The starting design was a 92-residue helical minibinder set against the ATP synthase epsilon chain.

Target sequence: MAELNVDLVAADRKVWSGAAREVSAPSADGQIGILAGHTPLLAVLRPGTVKVSTAPGQVAVEARVTGGFVSVDGDVVTIVVDGIDEPSEAAHA

Starting binder sequence: SEEEEKSELKELALELAREQLKELGMDKAPKQIRVAIYFASAQLALLLGGDEKKLIKAIKKVIKRAKGLDPNKEFQEIVVEAIKMAKEIAAQ

The predicted pose of the binder on its target:
């Protein structure tokens, strides 16, 4: 299975790191989905939801962010956010 | 709208940071360092506004200081240091 290597951080804490199948992020031009093999991307995030999925139906992170950046290069996804709600609690609802 | 204006400022910062990274020989720096510089540059744009001359000067200062960052640190720590640099530079 193809996978992404994800780092998701905020200024005040490390949110999540690991292997994932998909990252969904609220770019300025709309919600984008990132899978393995995605072309290089550096995009500004607007307020909205970041979602990191490790397998079909398995969500490691689902949280609202106030903004940030996403960088994709060679299946490495780096997300830095301005602010984020408590994502681990949302994942265990 | 205010959110569109902020997005435009961040996009300007991104473009300028790419150019300055290349001019200062940092376009091949570790990805974590380059991403932290992009984020710091966006913070500078939000703090300083869209004056390109002022923003370019501030971004150059961030990049020069970022040469001293340890790329082997945890990514979150690198981001915290880069934001601190941006705030210090914007306050000058």
């Amino acid at each position: 299975m193809a996978e992404l290597n994800v780092d998701l951080v905020a200024a005040d804490r490390k949110v999540w790191s690991g292997a994932a199948r998909e990252v969904s992020a609220p770019s300025a031009d709309g919600q984008i989905g990132i899978l393995a093999g995605h072309t290089p991307l550096l995009a500004v995030l607007r307020p909205g939801t970041v979602k990191v999925s490790t397998a079909p139906g398995q969500v490691a992170v689902e949280a609202r962010v106030t903004g940030g950046f996403v960088s994709v290069d060679g299946d490495v996804v780096t997300i830095v956010v301005d602010g984020i709600d408590e994502p681990s609690e949302a994942a265990h609802a | 709208s205010e959110e569109e204006e902020k997005s435009e400022l961040k996009e300007l910062a991104l473009e300028l940071a790419r150019e300055q990274l290349k001019e200062l020989g940092m376009d091949k720096a570790p990805k974590q360092i380059r991403v932290a510089i992009y984020f710091a540059s966006a913070q500078l744009a939000l703090l300083l506004g869209g004056d390109e001359k002022k923003l370019i000067k501030a971004i150059k200062k961030v990049i020069k200081r970022a040469k001293g960052l340890d790329p082997n640190k945890e990514f979150q720590e690198i981001v915290v240091e880069a934001i601190k640099m941006a705030k210090e530079i914007a306050a000058q």

All structures and outcomes here were computed rather than measured, so experiments might tell a different story.

The binder laid helices 1, 2 and 4 across a surface made mostly of strands. On helix 1, Lys10, Glu11 and Leu14 covered the region around target Leu42 and Val44. On helix 2, Val35 rested against target Thr78, and Phe39 against a patch including target Phe69 and Val80. Helix 4 brought Phe75 and Gln76 alongside target Val9, while Glu74, in the preceding loop, paired with target Lys14. Each design below was compared with its parent, the best design up to that point.

## Design 1: K10L

The predicted effect of K10L on binding, judged against the parent, was a reduction. Binder Lys10 had lain against target Val44 and formed a salt bridge with target Asp82. Lysine suits such a spot because it has a hydrocarbon stem and a charged tip, whereas leucine offers only hydrocarbon. The missing charge is a plausible cause, though the mutant could not be placed reliably on the target. Lys10 stayed.

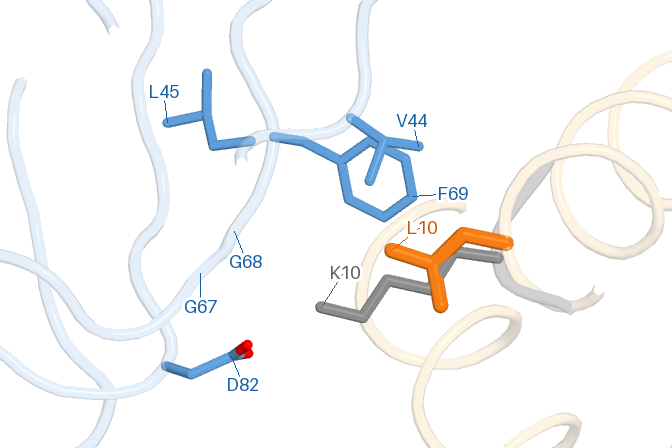
K10L, overlaid on the parent's pose near target Val44 and Asp82, with the old side chain in gray, the new one in orange and target residues in blue. The close-ups each come from a single predicted structure, whose polar contacts are dashed; the text counts only contacts that most of the models share.

## Design 2: K31R and V35I

Per the model, K31R with V35I probably did little to alter affinity. Binder Lys31 had only grazed target Asp73 and Val76, while arginine hydrogen-bonded to target Ser71, Thr78 and the Val76 backbone. Ile35 kept valine's contact with target Thr78 and also reached Phe69 and Ser71. The added contacts brought no clear benefit, and neither mutation was kept.

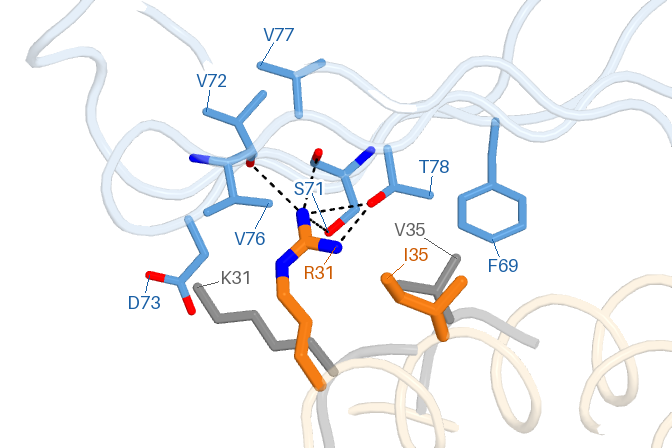
K31R and V35I beside target Phe69, Ser71, Val76 and Thr78.

## Design 3: Q76H

Once Q76H was in the sequence, predicted affinity was essentially unchanged. Histidine on helix 4 lay against target Val9, Arg13 and Lys14, as glutamine had, but lacked its hydrogen bond to the backbone of target Ala11. That bond therefore seemed dispensable while the surrounding packing survived. The parent retained Gln76.

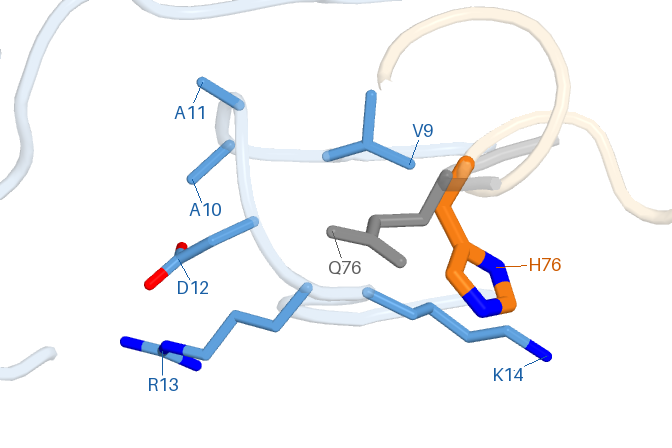
Q76H beside target Val9, Ala11, Arg13 and Lys14.

## Design 4: V35D

V35D was predicted to favor complex formation strongly. Where binder Val35 had simply touched target Thr78, aspartate kept that contact and hydrogen-bonded to both Ser71 and Thr78. These strand residues carry hydroxyl groups, which are good partners for a carboxylate.

One helical turn away, binder Lys31 gained hydrogen bonds to the side chain and backbone of target Ser71, suggesting that the aspartate helped position the lysine. Binder Phe39 and Gln43 lost their contacts with target Asp82, apparently an affordable cost. This design became the parent.

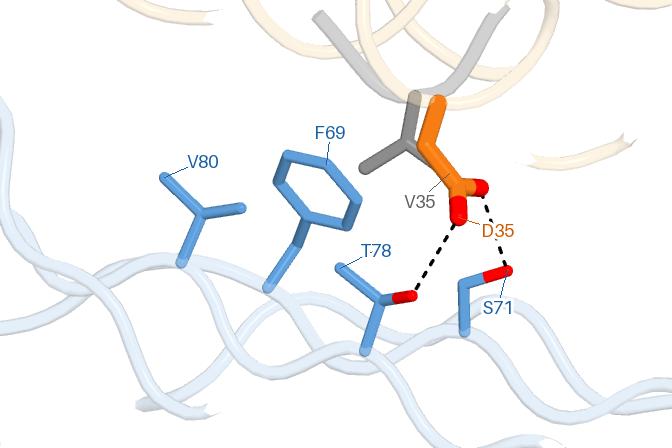
V35D beside target Phe69, Ser71 and Thr78.

## Design 5: F39Y

Judged against the new parent, the computed effect of F39Y on binding was neutral. Tyrosine on helix 2 met target Phe69 and Val80 just as phenylalanine had, and its hydroxyl made no hydrogen bond to the target. Either ring seemed adequate for this hydrophobic patch, and Phe39 stayed.

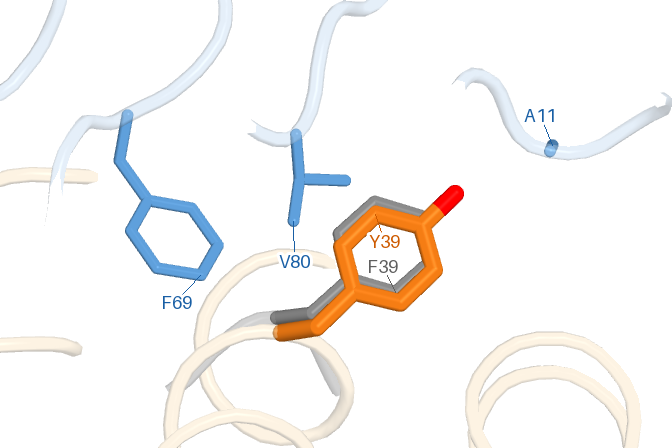
F39Y beside target Ala11, Phe69 and Val80.

## Design 6: D35Q and E74A

According to the model, D35Q with E74A probably lowered affinity a great deal. Glutamine put a longer, uncharged side chain where binder Asp35 had bonded to target Ser71 and Thr78. Alanine removed the charge with which binder Glu74 had paired with target Lys14. No dependable bound arrangement emerged, and the loss could not be divided between the mutations. Both were dropped.

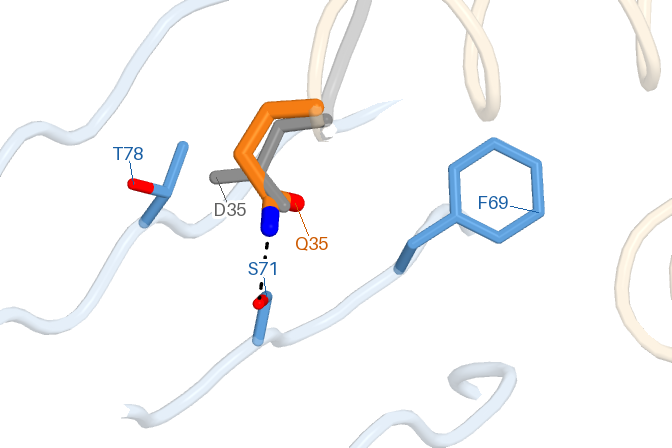
D35Q beside target Phe69, Ser71 and Thr78.

## Design 7: K31Y

With K31Y in the sequence, affinity was expected to be lower. In the parent, binder Lys31 hydrogen-bonded to target Ser71 and Thr78 and stretched along Val72, Asp73 and Val76. Tyrosine retained only the contact with target Val76. A rigid, neutral ring was presumably a poor substitute for a flexible chain ending in a charged hydrogen-bond donor. Lys31 remained.

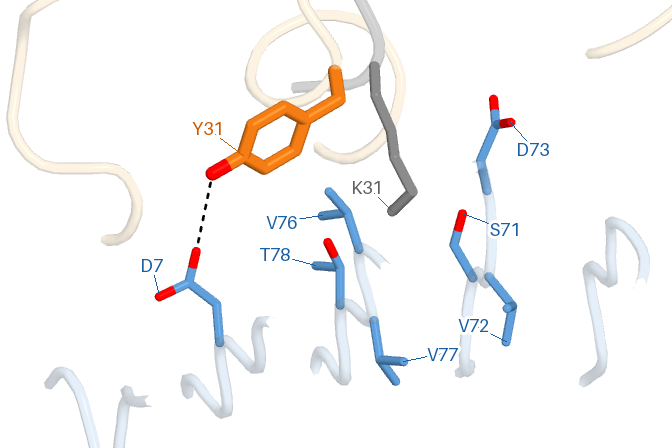
K31Y beside target Ser71, Asp73, Val76 and Thr78.

## Design 8: E11R and Q76R

Together, E11R and Q76R likely disfavored complex formation in the model. Binder Glu11 had rested on target Val44, which Arg11 only brushed. Binder Arg76 stayed against target Arg13 and Lys14 but lost the Val9 contact and the bond to the Ala11 backbone. Placing a positive charge beside those positive target residues may have hurt, although neither mutation was tested alone. The parent was retained.

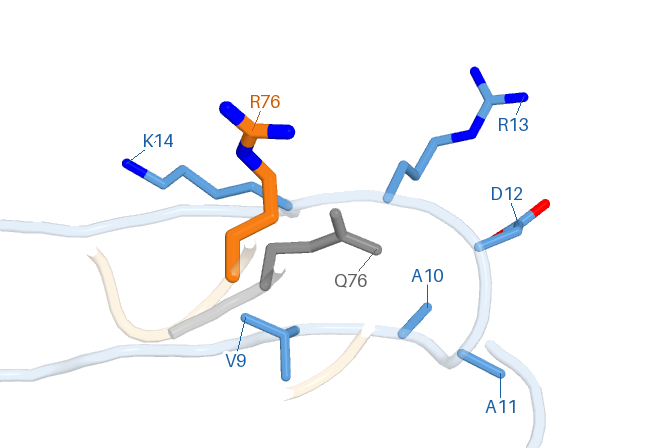
Q76R beside target Val9, Ala11, Arg13 and Lys14.

## Design 9: K31R

The predicted effect of K31R on binding, relative to the parent, was a large reduction. Arginine kept the hydrogen bonds to target Ser71 and added others to the backbone at Asp73 and Val76, but lost lysine's bond to Thr78 and its contact with Val72.

These contacts do not readily explain so large a drop. In design 2, alongside binder Ile35, arginine had reached target Thr78 and the pair was neutral, so the preference for lysine may depend on the network around binder Asp35. The mutation was not kept.

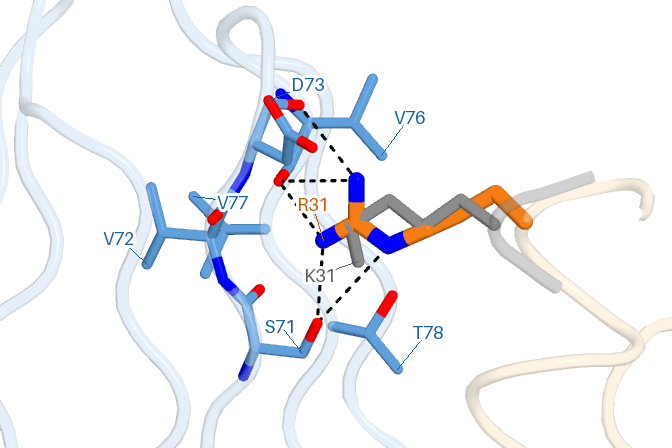
K31R beside target Ser71, Asp73, Val76 and Thr78.

## Design 10: S7N

Per the model, S7N probably left affinity about where it was. Binder Ser7, on helix 1, had only skimmed target Val44 and Leu45, and asparagine made fuller contact with Val44. A polar amide may gain little from meeting a hydrophobic side chain. The parent did not change.

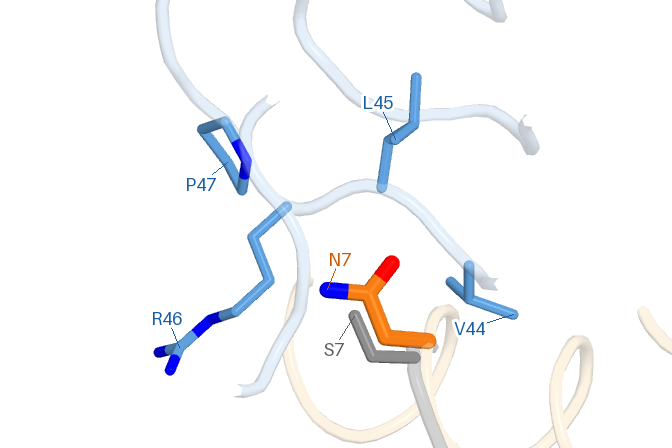
S7N beside target Val44, Leu45 and Arg46.

## Design 11: E3P

Once E3P was in place, computed affinity was about the same. Binder Glu3 had made only glancing contact with target Pro47 and Thr66, and proline made no lasting contact at all. There was apparently little to lose at this edge, and proline is often tolerated in a helix's first turn. Glu3 was retained.

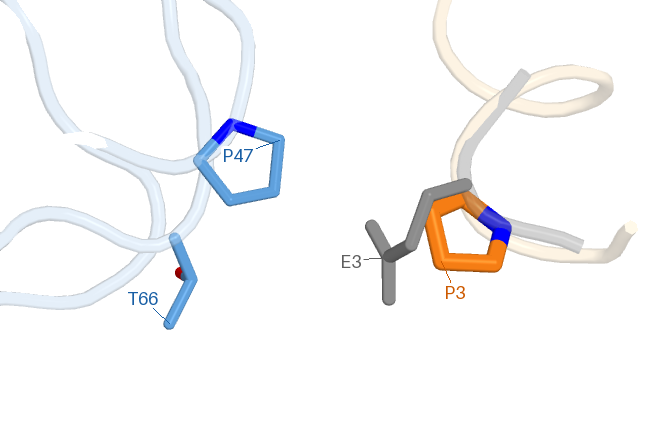
E3P near target Pro47 and Thr66.

## Design 12: K31W and V79W

K31W with V79W was predicted to disfavor complex formation strongly. Binder Trp31 touched target Thr78 but made none of lysine's hydrogen bonds. On helix 4, where Val79 had hardly reached the target, Trp79 pressed against target Ala10, Ala11 and Val80 and bonded to the Ala11 backbone. Meanwhile, binder Gln76 and Ile83 lost their own interactions with that alanine. Both the broken polar network and crowding by the large ring may have contributed, and the pair was discarded.

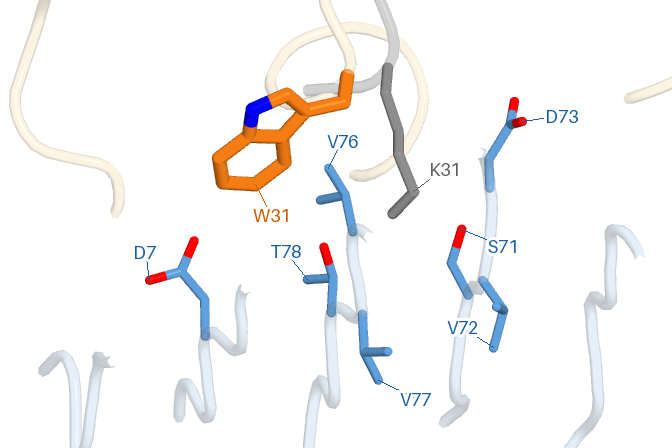
K31W beside target Ser71, Asp73, Val76 and Thr78.

## Design 13: D35P

Compared with the parent, the modelled effect of D35P on binding was a large reduction. Proline touched target Phe69, Ser71 and Thr78 without making aspartate's hydrogen bonds, and binder Lys31 lost its hold on target Ser71 as well. This supported the idea that binder positions 31 and 35 worked as a unit, though proline may also have strained helix 2. Asp35 stayed.

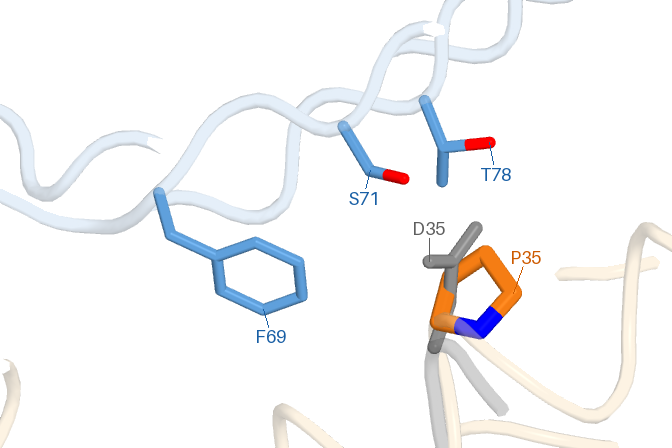
D35P beside target Phe69, Ser71 and Thr78.

## Design 14: S7I and F75M

By the model's estimate, S7I with F75M probably boosted affinity. Binder Ile7 settled against target Val44 and Arg46, adding hydrophobic surface where serine had scarcely made contact. Binder Met75 kept phenylalanine's contacts with target Asp7, Val9 and Thr78 but gave up Val80, which binder Val79 now reached.

Better coverage by helix 1, an easier fit for the flexible methionine, or both could explain the gain, since no design separated them. Both mutations joined V35D in the new parent.

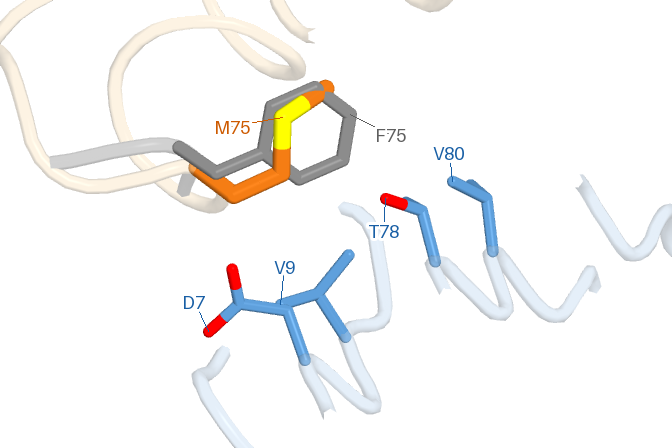
F75M beside target Asp7, Val9, Thr78 and Val80.

## Design 15: F39Y

With F39Y added to this parent, predicted affinity was effectively unchanged. As in design 5, either ring lay against target Phe69 and Val80. The changes on helices 1 and 4 had evidently created no use for the hydroxyl, and Phe39 remained.

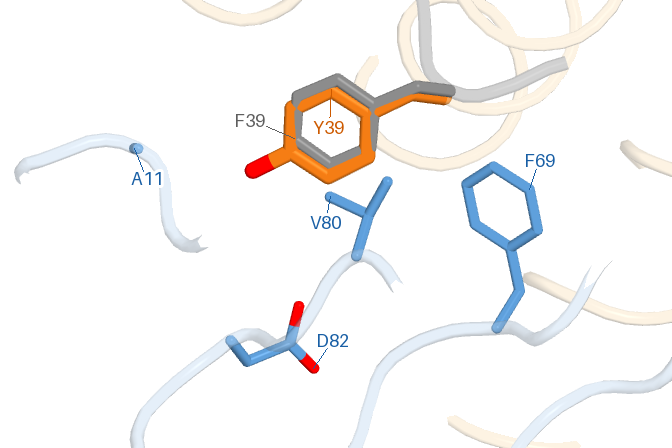
F39Y beside target Phe69, Val80 and Asp82.

## Design 16: F39I and I83V

F39I with I83V likely left modelled complex formation unaffected. Binder Ile39 preserved the contacts with target Phe69 and Val80, suggesting that an aromatic ring was not essential. The shorter Val83 lost isoleucine's steady contact with target Ala11. Elsewhere, binder Leu14 reached target Phe69, and binder Val79 gained a contact with target Val9 as binder Gln76 lost its own. These shifts may have balanced out, and neither mutation was carried forward.

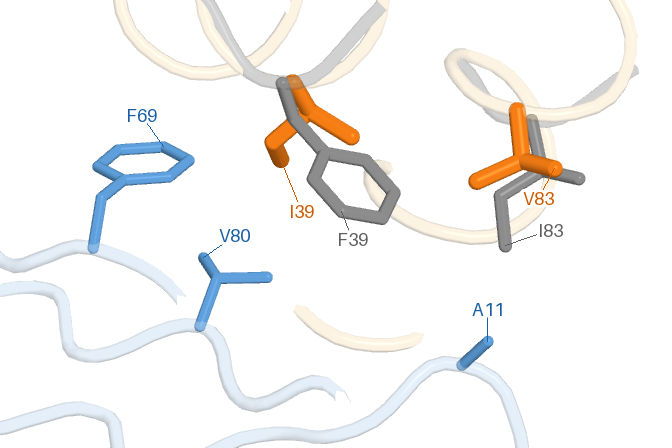
F39I and I83V near target Ala11, Phe69 and Val80.

## Design 17: R18E and F39Y

The predicted effect of R18E with F39Y, judged against the parent, was neutral. On helix 1, Glu18 leaned on target Leu42, which arginine had only grazed, while binder Tyr39 again met target Phe69 and Val80. Since F39Y alone had been neutral, the charge reversal seemed to matter little, consistent with neither residue 18 having a salt bridge to the target. The parent stood.

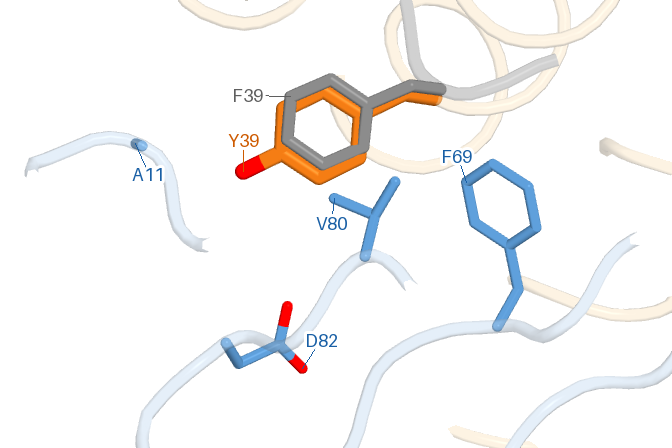
F39Y beside target Ala11, Phe69, Val80 and Asp82.

## The final design

The best design overall was design 14, carrying S7I, V35D and F75M. It was predicted to bind far better than the start, and its interface was modelled with confidence.

Final binder sequence: SEEEEKIELKELALELAREQLKELGMDKAPKQIRDAIYFASAQLALLLGGDEKKLIKAIKKVIKRAKGLDPNKEMQEIVVEAIKMAKEIAAQ

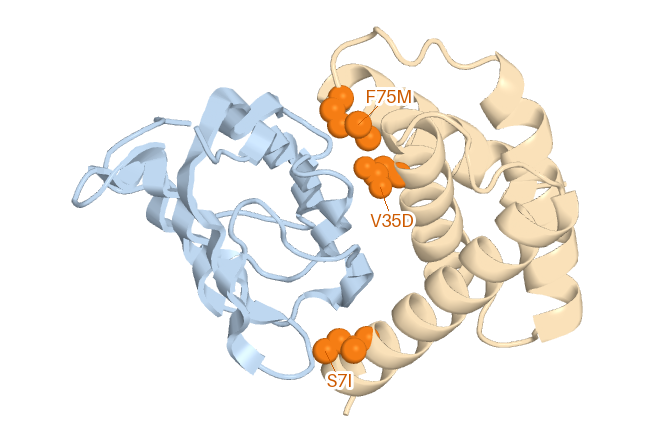
The final complex, with the target in pale blue, the binder in pale orange and the side chains from S7I, V35D and F75M as orange spheres.

## What this target wants from a binder

Above all, the predictions favor polar partners for target Ser71 and Thr78: a short carboxylate at binder position 35, with lysine at position 31. They also favor keeping binder Lys10 opposite target Asp82. Salt bridges from binder Arg34 to target Asp73 and from binder Glu74 to target Lys14 were present in the final interface, though neither was tested in isolation.

Around this polar center, the predictions favor hydrophobic cover. Binder Leu14 and Tyr38 covered target Leu42, while position 39 accepted phenylalanine, tyrosine or, in a paired change, isoleucine against target Phe69 and Val80. Binder Ile7 near target Val44 and binder Met75 near target Val9 were favored as a pair. Binder positions 3 and 18 appeared tolerant, and position 76 took glutamine or histidine.

The predictions argue against leucine at binder position 10, proline at 35, and aromatic residues or even arginine at 31 once Asp35 is present. Glutamine at 35, alanine at 74, tryptophan at 79 and arginine at 11 or 76 also warrant caution, although that evidence came only from paired mutations.